Engineer: What surface of the target, large ribosomal subunit protein uL23 from Spirochaetota, does this nanobody cover? Here are the sequences, numbered sequentially along each chain rather than by an antibody scheme.

Target: MRADQIIIEPVLSEKTNIAREGETKKYTFKVRMDSNKFQIKAAVKELFGVEVADCNVMIVKGKPKYSRGKGGSILGNTGDWKKAVVTLAKGASIQAIEGV

Starting binder: EVQLVESGGGLVQPGGSLRLSCAASGSISSSGFMAWYRQAPGKGRELVAGIFPLGITMYADSVKGRFTISRDNAKNTLYLQMNSLRPEDTAVYYCAFATSPSLPSPSDYYWGQGTLVTVSS

Modelled complex:
């Protein structure tokens, strides 16, 4: 599975990406539901050129939502997604995600 | 030496569209990170959208669903399609290029001079 198929996007609004100031940096990604920690760590290394110390994954439950169908509203499934919090090796960073 | 030249800015009414272009002159790596930043008057420069080497994109929450970043590697050109423009999108838009997404400082990026986008009646 290619790195760009595993990593969907960075989650820029997550505050956890600097949870331990000055030692190691953490970055949050939305990842493919069927990915595992090993695939995610390898993908981050390939995509961003950084060494990864740790990866924690979790499922974020979506909210119920309704979509319009013929004749009325249809209750949609959850928008569940997989979240990966990736801890980089000491001194590594992805400045492109940090912004200005 | 790499130079970035933005174009496509201007005055547009709310709800309108603009397409920004950023032409790179000089050698740039297709494996780098390219992005659009913006700076409103009296505010800091903020990331709008970025595109990584394998086509992974990222967007500020304020522009998701309205803006689309893309690039044409054959032309060394970065684009930003801006739809459903709002007055709060008014800013100088800057193109940026980094040879690696892990460069330690934005001061090491290449920056364009900026193009003004004004969204107003």
């Amino acid at each position: 599975m290619r790195a760009d198929q595993i990593i969907i996007e960075p989650v820029l609004s997550e505050k956890t990406n600097i949870a331990r100031e000055g030692e190691t940096k953490k970055y949050t990604f939305k990842v493919r539901m069927d990915s595992n920690k090993f695939q995610i760590k390898a993908a981050v290394k390939e995509l961003f050129g950084v060494e990864v110390a740790d990866c924690n994954v979790m499922i974020v439950k979506g909210k119920p939502k309704y979509s319009r169908g013929k004749g009325g509203s249809i209750l949609g499934n959850t928008g569940d997604w997989k979240k990966a919090v990736v801890t980089l090796a000491k001194g590594a960073s992805i400045q492109a995600i940090e912004g200005v | 030496e790499v130079q970035l030249v933005e174009s496509g800015g201007g005055l547009v009414q709310p709800g309108g569209s603009l397409r920004l272009s950023c032409a790179a002159s000089g050698s740039i790596s297709s494996s780098g990170f390219m992005a659009w930043y913006r700076q409103a008057p009296g505010k800091g420069r903020e990331l709008v959208a970025g595109i990584f080497p394998l086509g992974i994109t990222m967007y500020a929450d304020s522009v998701k669903g309205r803006f689309t970043i893309s690039r044409d590697n054959a032309k060394n050109t970065l684009y930003l399609q801006m739809n459903s423009l709002r007055p709060e999108d008014t800013a100088v838009y800057y193109c940026a290029f980094a040879t690696s997404p892990s460069l330690p400082s934005p001061s090491d990026y290449y920056w364009g001079q900026g193009t003004l986008v004004t969204v107003s009646s």

Analyst: It covers a largely hydrophobic patch formed by target L47, F48, A96 and I97, extending to the N-terminal stretch from D4 to L12. CDR2 lies across that stretch and the patch, while CDR3 meets target F48, Q95 and A96. All structures and binding outcomes here are computed, not measured.

Engineer: Each trial modifies the incumbent, the best binder so far. The first is F33Y/T57L. In the binder, F33 of CDR1 rests on target A96, and T57 of CDR2 grazes target E9 and P10. Which is predicted to bind more tightly, variant or start?

Analyst: The variant, which becomes the incumbent. Y33 keeps an aromatic ring on target A96, and L57 remains peripheral. The contacts don't explain the gain, and neither substitution can take the credit alone.

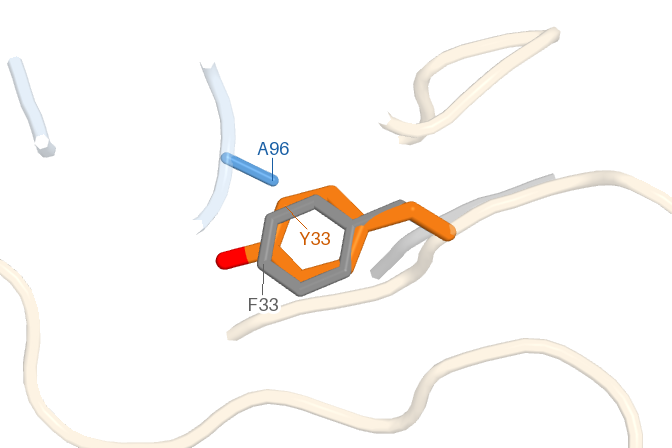
F33Y beside target A96, with the old side chain gray, the new one orange and target residues blue. Dashes in these pictures mark polar contacts in a single prediction; the description keeps to bonds found in a majority of the models.

Engineer: Binder P101, in CDR3, sits against target F48 and makes backbone hydrogen bonds with target Q95 and A96. What would you anticipate from P101F?

Analyst: A large predicted decline, with no reliable bound pose. Proline's compact ring restricts the backbone and probably positions its carbonyl for those bonds. Phenylalanine is also hydrophobic, but bulkier and without that restraint.

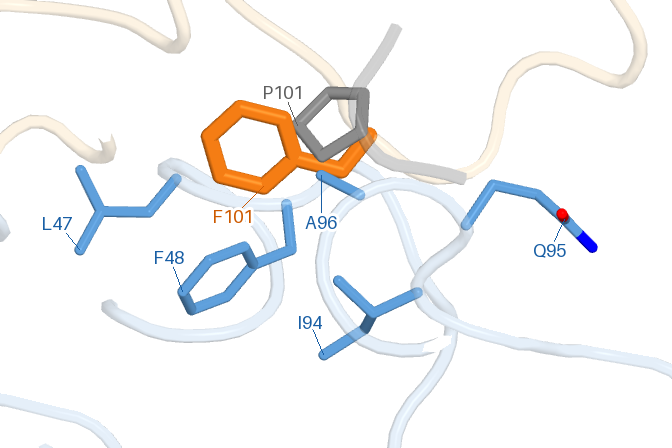
P101F with target L47, F48, Q95 and A96.

Engineer: I56L/P101F pairs that substitution with one in CDR2, where binder I56 lies against target D4, I7 and L47. Is the predicted effect on affinity positive, negative or null?

Analyst: Strongly negative, and the binder cannot be placed with confidence. P101F does that by itself, so we learn only that I56L doesn't rescue it.

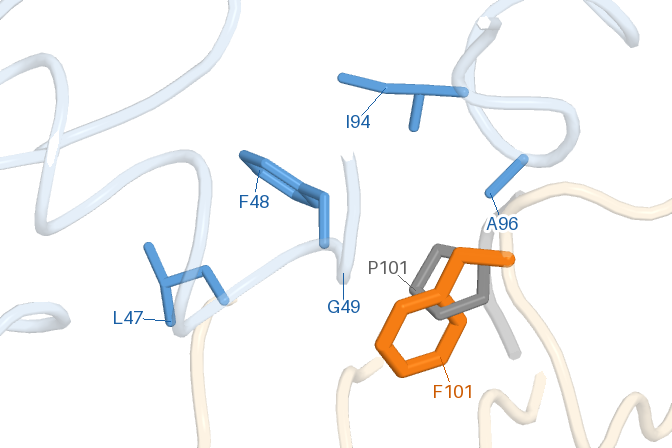
P101F with target L47, F48 and A96.

Engineer: Y33F/P101R restores the binder's original ring over target A96 and replaces the proline against target F48. Should it tighten or loosen the grip?

Analyst: Loosen it greatly, by prediction, leaving no dependable pose. The starting design docks with F33, so suspicion falls on R101, a long, charged side chain in a hydrophobic spot.

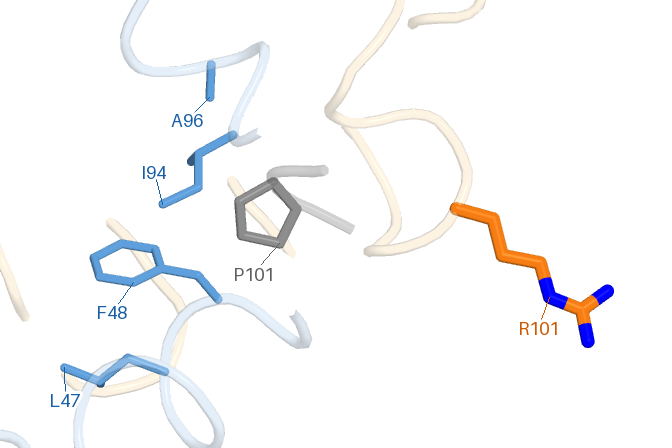
P101R overlaid on the earlier design's pose, near target F48 and A96.

Engineer: Binder P104 brushes target Q95, and Y109, also in CDR3, brushes target Q95 and A96. What is your verdict on P104E/Y109A?

Analyst: Very unfavourable, as modelled, with no trustworthy pose. Such light contacts hardly explain it. Losing both a proline and an aromatic ring may unsettle the loop, but their effects aren't separated.

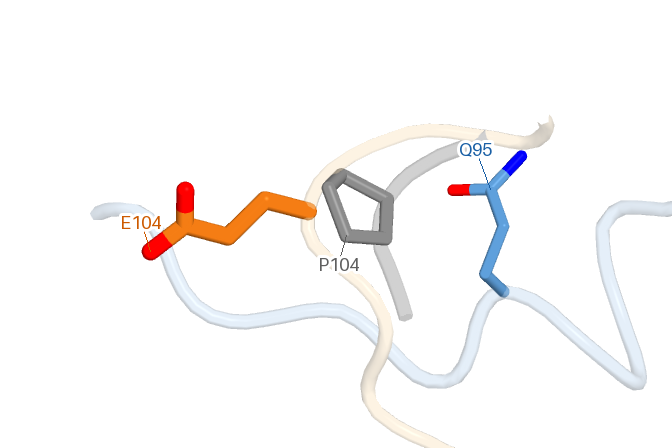
P104E beside target Q95.

Engineer: Binder M58, in CDR2, nestles among target P10, L12 and I97. Does M58E/P101R, which also changes the proline on target F48, favour or disfavour binding?

Analyst: It heavily disfavours predicted binding, and no clear pose emerges. Both substitutions bring charge to nonpolar contacts, where shedding water is costly. With P101 also gone, M58E can't be judged separately.

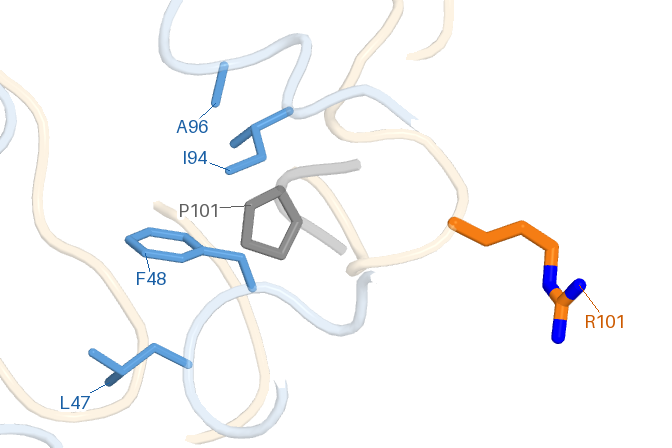
P101R overlaid on the earlier design's pose, near target L47, F48 and A96.

Engineer: Y109W changes only the binder tyrosine that skims target Q95 and A96. Which should bind more tightly, variant or incumbent?

Analyst: The variant is predicted to, and it becomes the incumbent. W109 presses against target Q95 and A96 and reaches V100, the target's last residue. The broader indole ring probably fills space that tyrosine leaves open. Binder Y37, R45, P106 and W111 also contact target V100 in this design.

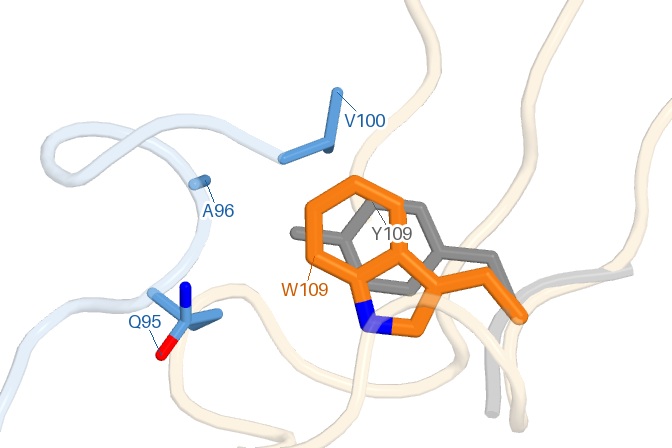
Y109W with target Q95, A96 and V100.

Engineer: In CDR3, binder S102 hydrogen-bonds to the backbone of target F48, and L103 just reaches target Q95. What do you expect from S102G/L103F?

Analyst: A steep decline in predicted binding, without a credible pose. Glycine removes the hydroxyl and adds flexibility next to P101, while phenylalanine adds bulk. Either could disrupt the loop.

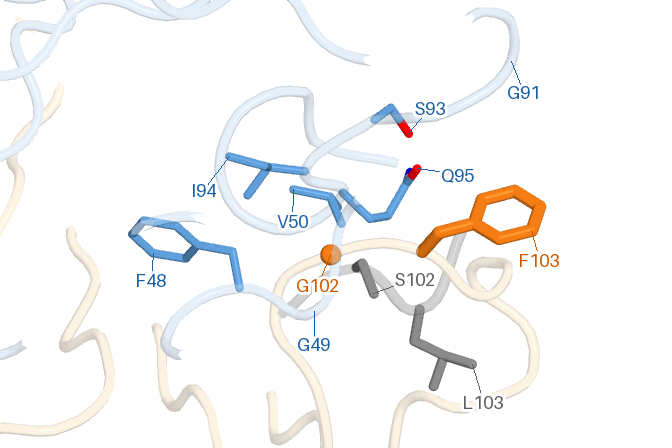
S102G/L103F with target F48, G49 and Q95.

Engineer: L54T/S102L changes that serine and binder L54, which leans on target D4 and L47 from CDR2. Is the effect positive, negative or null?

Analyst: Sharply negative in the prediction, with the placement uncertain. Leucine, like glycine, has no side-chain hydrogen bond to offer, so the serine hydroxyl may matter. The shorter, more polar T54 could also be responsible.

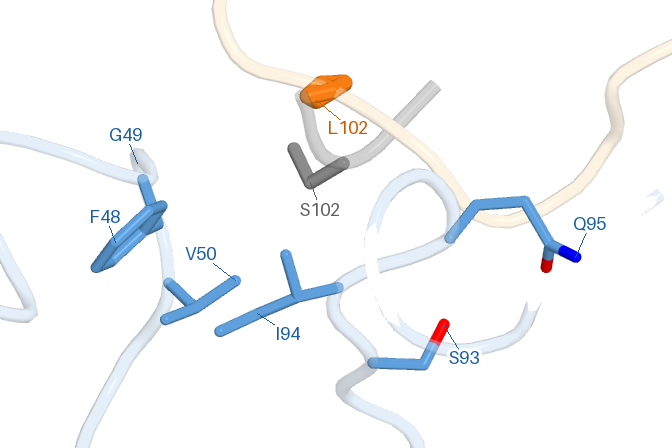
S102L overlaid on the earlier design's pose, near target F48, G49 and Q95.

Engineer: Binder P106, in CDR3, rests on target Q95 and V100, and W109 on both of those plus A96. Would P106L/W109Y tighten or loosen the grip?

Analyst: Loosen it, the prediction says, though a pose survives. L106 only skims target Q95, and Y109 returns to its faint contacts. Binder Y37, R45 and W111 all lose target V100, while the binder's own L47 picks up target G99. Releasing that terminal valine is the likely cost.

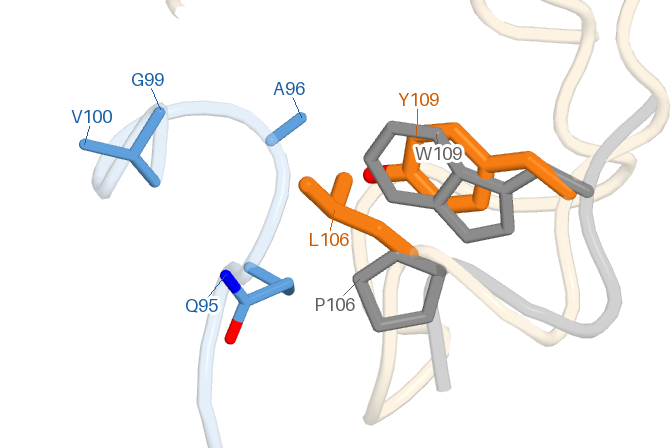
P106L/W109Y with target Q95, A96, G99 and V100.

Engineer: Binder Y59, in CDR2, lightly touches target L12, and P101 still holds target F48, Q95 and A96. What verdict does Y59M/P101I get?

Analyst: Highly unfavourable for predicted binding, with no settled pose. Isoleucine is smaller than phenylalanine, so proline's backbone shape may matter beyond size. That is tentative, because Y59M comes with it.

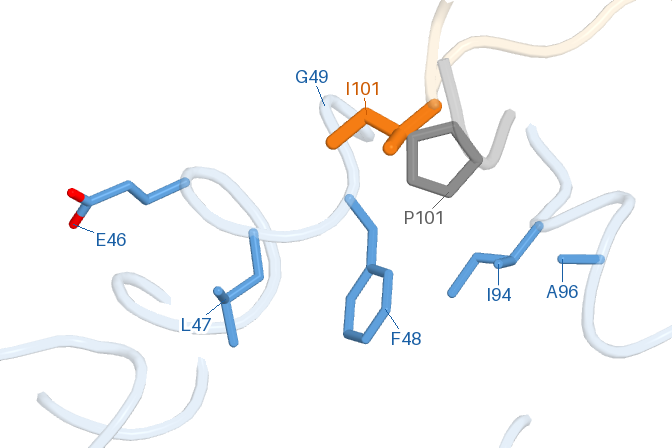
P101I with target L47, F48 and A96.

Engineer: L54R/Y59L replaces the binder leucine on target D4 and L47, and the tyrosine near target L12. Does it favour or disfavour binding?

Analyst: It strongly disfavours computed binding, and the docking is unreliable. Target D4 and E46 might seem inviting for arginine, but there is no evidence of a salt bridge. Lost leucine packing or the missing Y59 ring could be the cause.

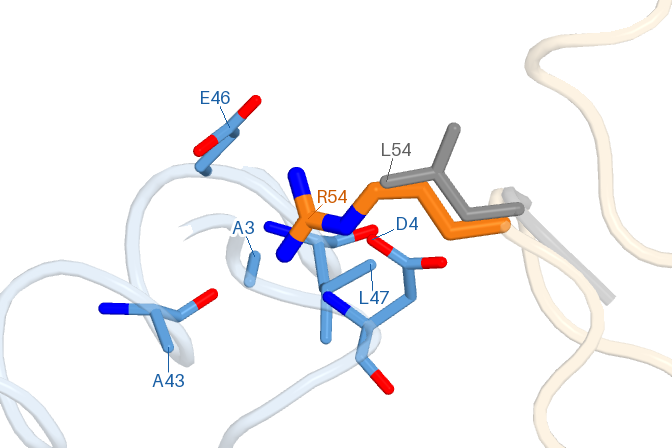
L54R overlaid on the earlier design's pose, near target D4, E46 and L47.

Engineer: P106R/W109Y replaces the two CDR3 residues that lie on target Q95 and V100. Which binds more tightly, this variant or the incumbent?

Analyst: The incumbent, by prediction. R106 hydrogen-bonds to the backbone of target G99 and binder F52 gains target I97, but Y109 makes only faint contact, and binder Y37, R45 and W111 again lose target V100. Both variants at 106 also give up the tryptophan, so proline's own contribution is unresolved.

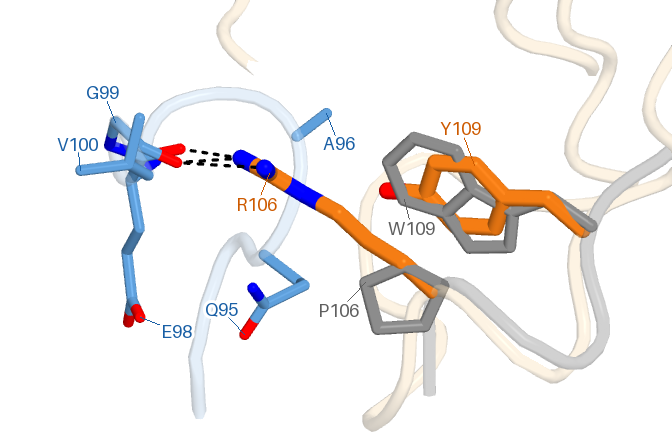
P106R/W109Y with target Q95, A96, G99 and V100.

Engineer: Binder I56 sits on target D4, I7 and L47, while L57 grazes target E9 and P10. What would you anticipate from I56Y/L57Y?

Analyst: A large decline in predicted binding, although Y56 spreads across target I7, I8, E9, P10, L47 and F48. Y57 makes no stable contact, and binder M58 loses target L12. Binder L54 gains target E46, and S102 bonds to the backbone of target G49. The added bulk may shift the binder into a poorer fit despite the new contacts.

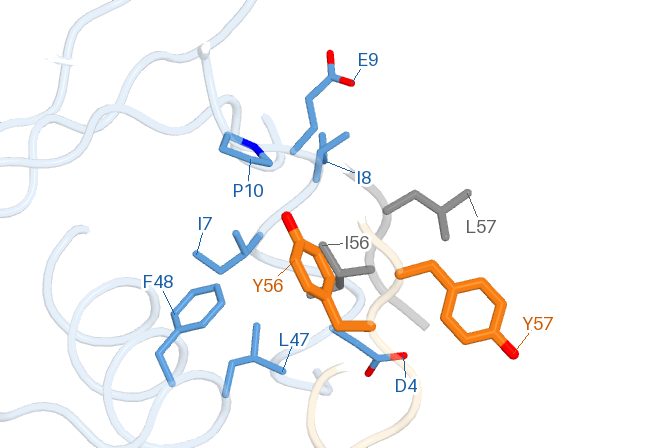
I56Y/L57Y with target D4, I7, E9, P10, L47 and F48.

Engineer: S31R/I56V changes binder S31, a CDR1 residue with no consistent target contact, and the isoleucine on target D4, I7 and L47. Is the effect positive, negative or null?

Analyst: Positive, as predicted, making this the incumbent. V56 keeps target D4 and L47 but releases I7, while R31 just reaches target E46. Valine may sit more comfortably, or arginine may add a weak attraction to the glutamate. The trial doesn't distinguish these.

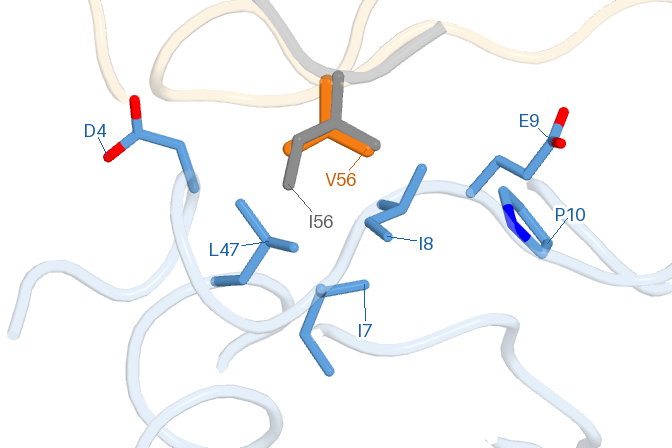
I56V with target D4, I7 and L47.

Engineer: In CDR2, binder P53 brushes target L47, and L54 now rests only on target D4. Would P53F/L54K tighten or loosen the grip?

Analyst: It is expected to loosen it greatly, with no convincing pose. Removing proline may reshape the loop. Threonine, arginine and lysine at 54 all accompany large losses, suggesting a preference for nonpolar packing, though none is tried alone.

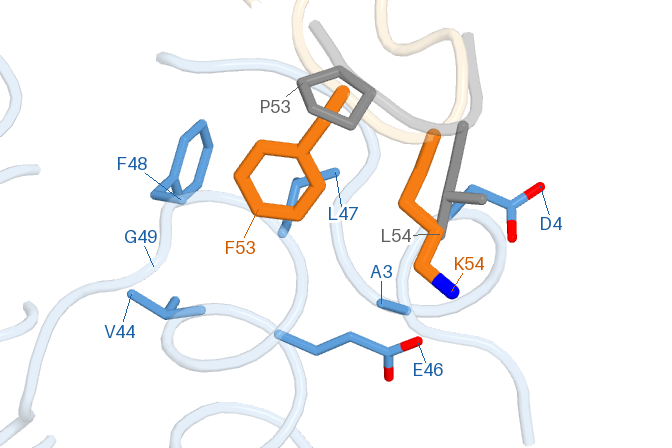
P53F/L54K overlaid on the earlier design's pose, near target D4, E46 and L47.

Engineer: In CDR3, binder S100 lightly touches target F48, and P104 does the same at target Q95. What is your verdict on S100G/P104E?

Analyst: Very unfavourable for modelled binding. G100 has no lasting target contact, and E104 still skims target Q95. These small changes don't account for the drop, though both substitutions could make CDR3 more flexible.

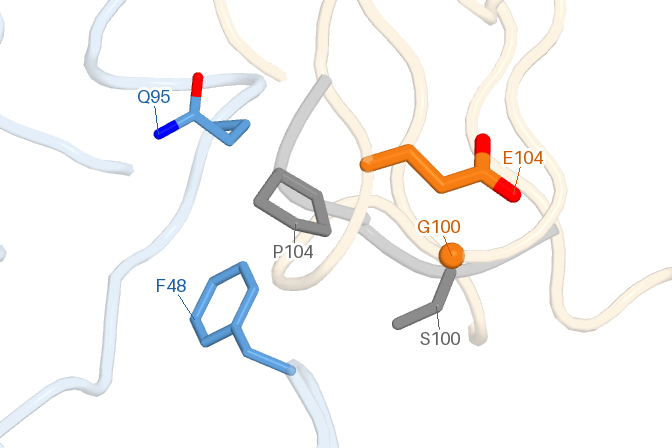
S100G/P104E with target F48 and Q95.

Engineer: Which design is best overall?

Analyst: The one carrying S31R/F33Y/I56V/T57L/Y109W. Its predicted binding is far better than the start's, with moderate confidence in the interface.

Final binder: EVQLVESGGGLVQPGGSLRLSCAASGSISSRGYMAWYRQAPGKGRELVAGIFPLGVLMYADSVKGRFTISRDNAKNTLYLQMNSLRPEDTAVYYCAFATSPSLPSPSDWYWGQGTLVTVSS

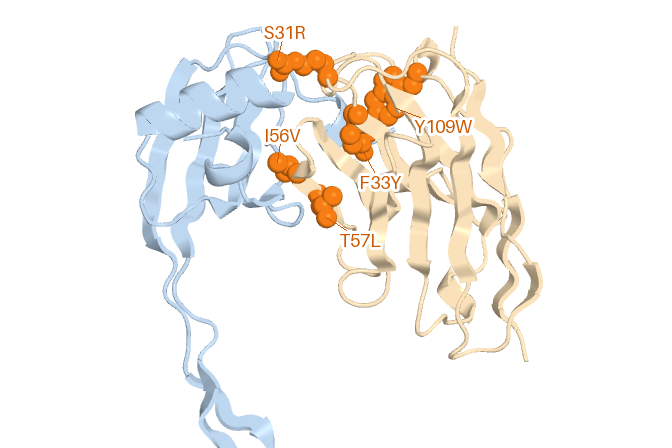
The final complex, with the target pale blue, the binder pale orange and side chains that differ from the start as orange spheres.

Engineer: So what does this target want from a binder?

Analyst: The predictions favour proline at binder 101, against target F48 and backbone-bonded to target Q95 and A96. They also favour tryptophan at 109, covering target Q95, A96 and V100, with binder Y37, R45, P106 and W111 gathered around that valine. Those two preferences rest on single substitutions.

Less directly, they support aromatic rings at binder 33 and 52 over target A96, with F52 also on target F48, and a hydrogen-bonding serine at 102. CDR2 appears to need moderate-sized hydrophobic side chains: L54 and V56 beside target D4, and M58 among target P10, L12 and I97. Binder K64 supplies a salt bridge to target E9, though no trial tests it.

Above all, the predictions argue against replacing binder P101. With less certainty, since the substitutions come in pairs, they discourage charge at 54 or 58, added aromatic bulk at 56 and 57, and changes that loosen CDR3.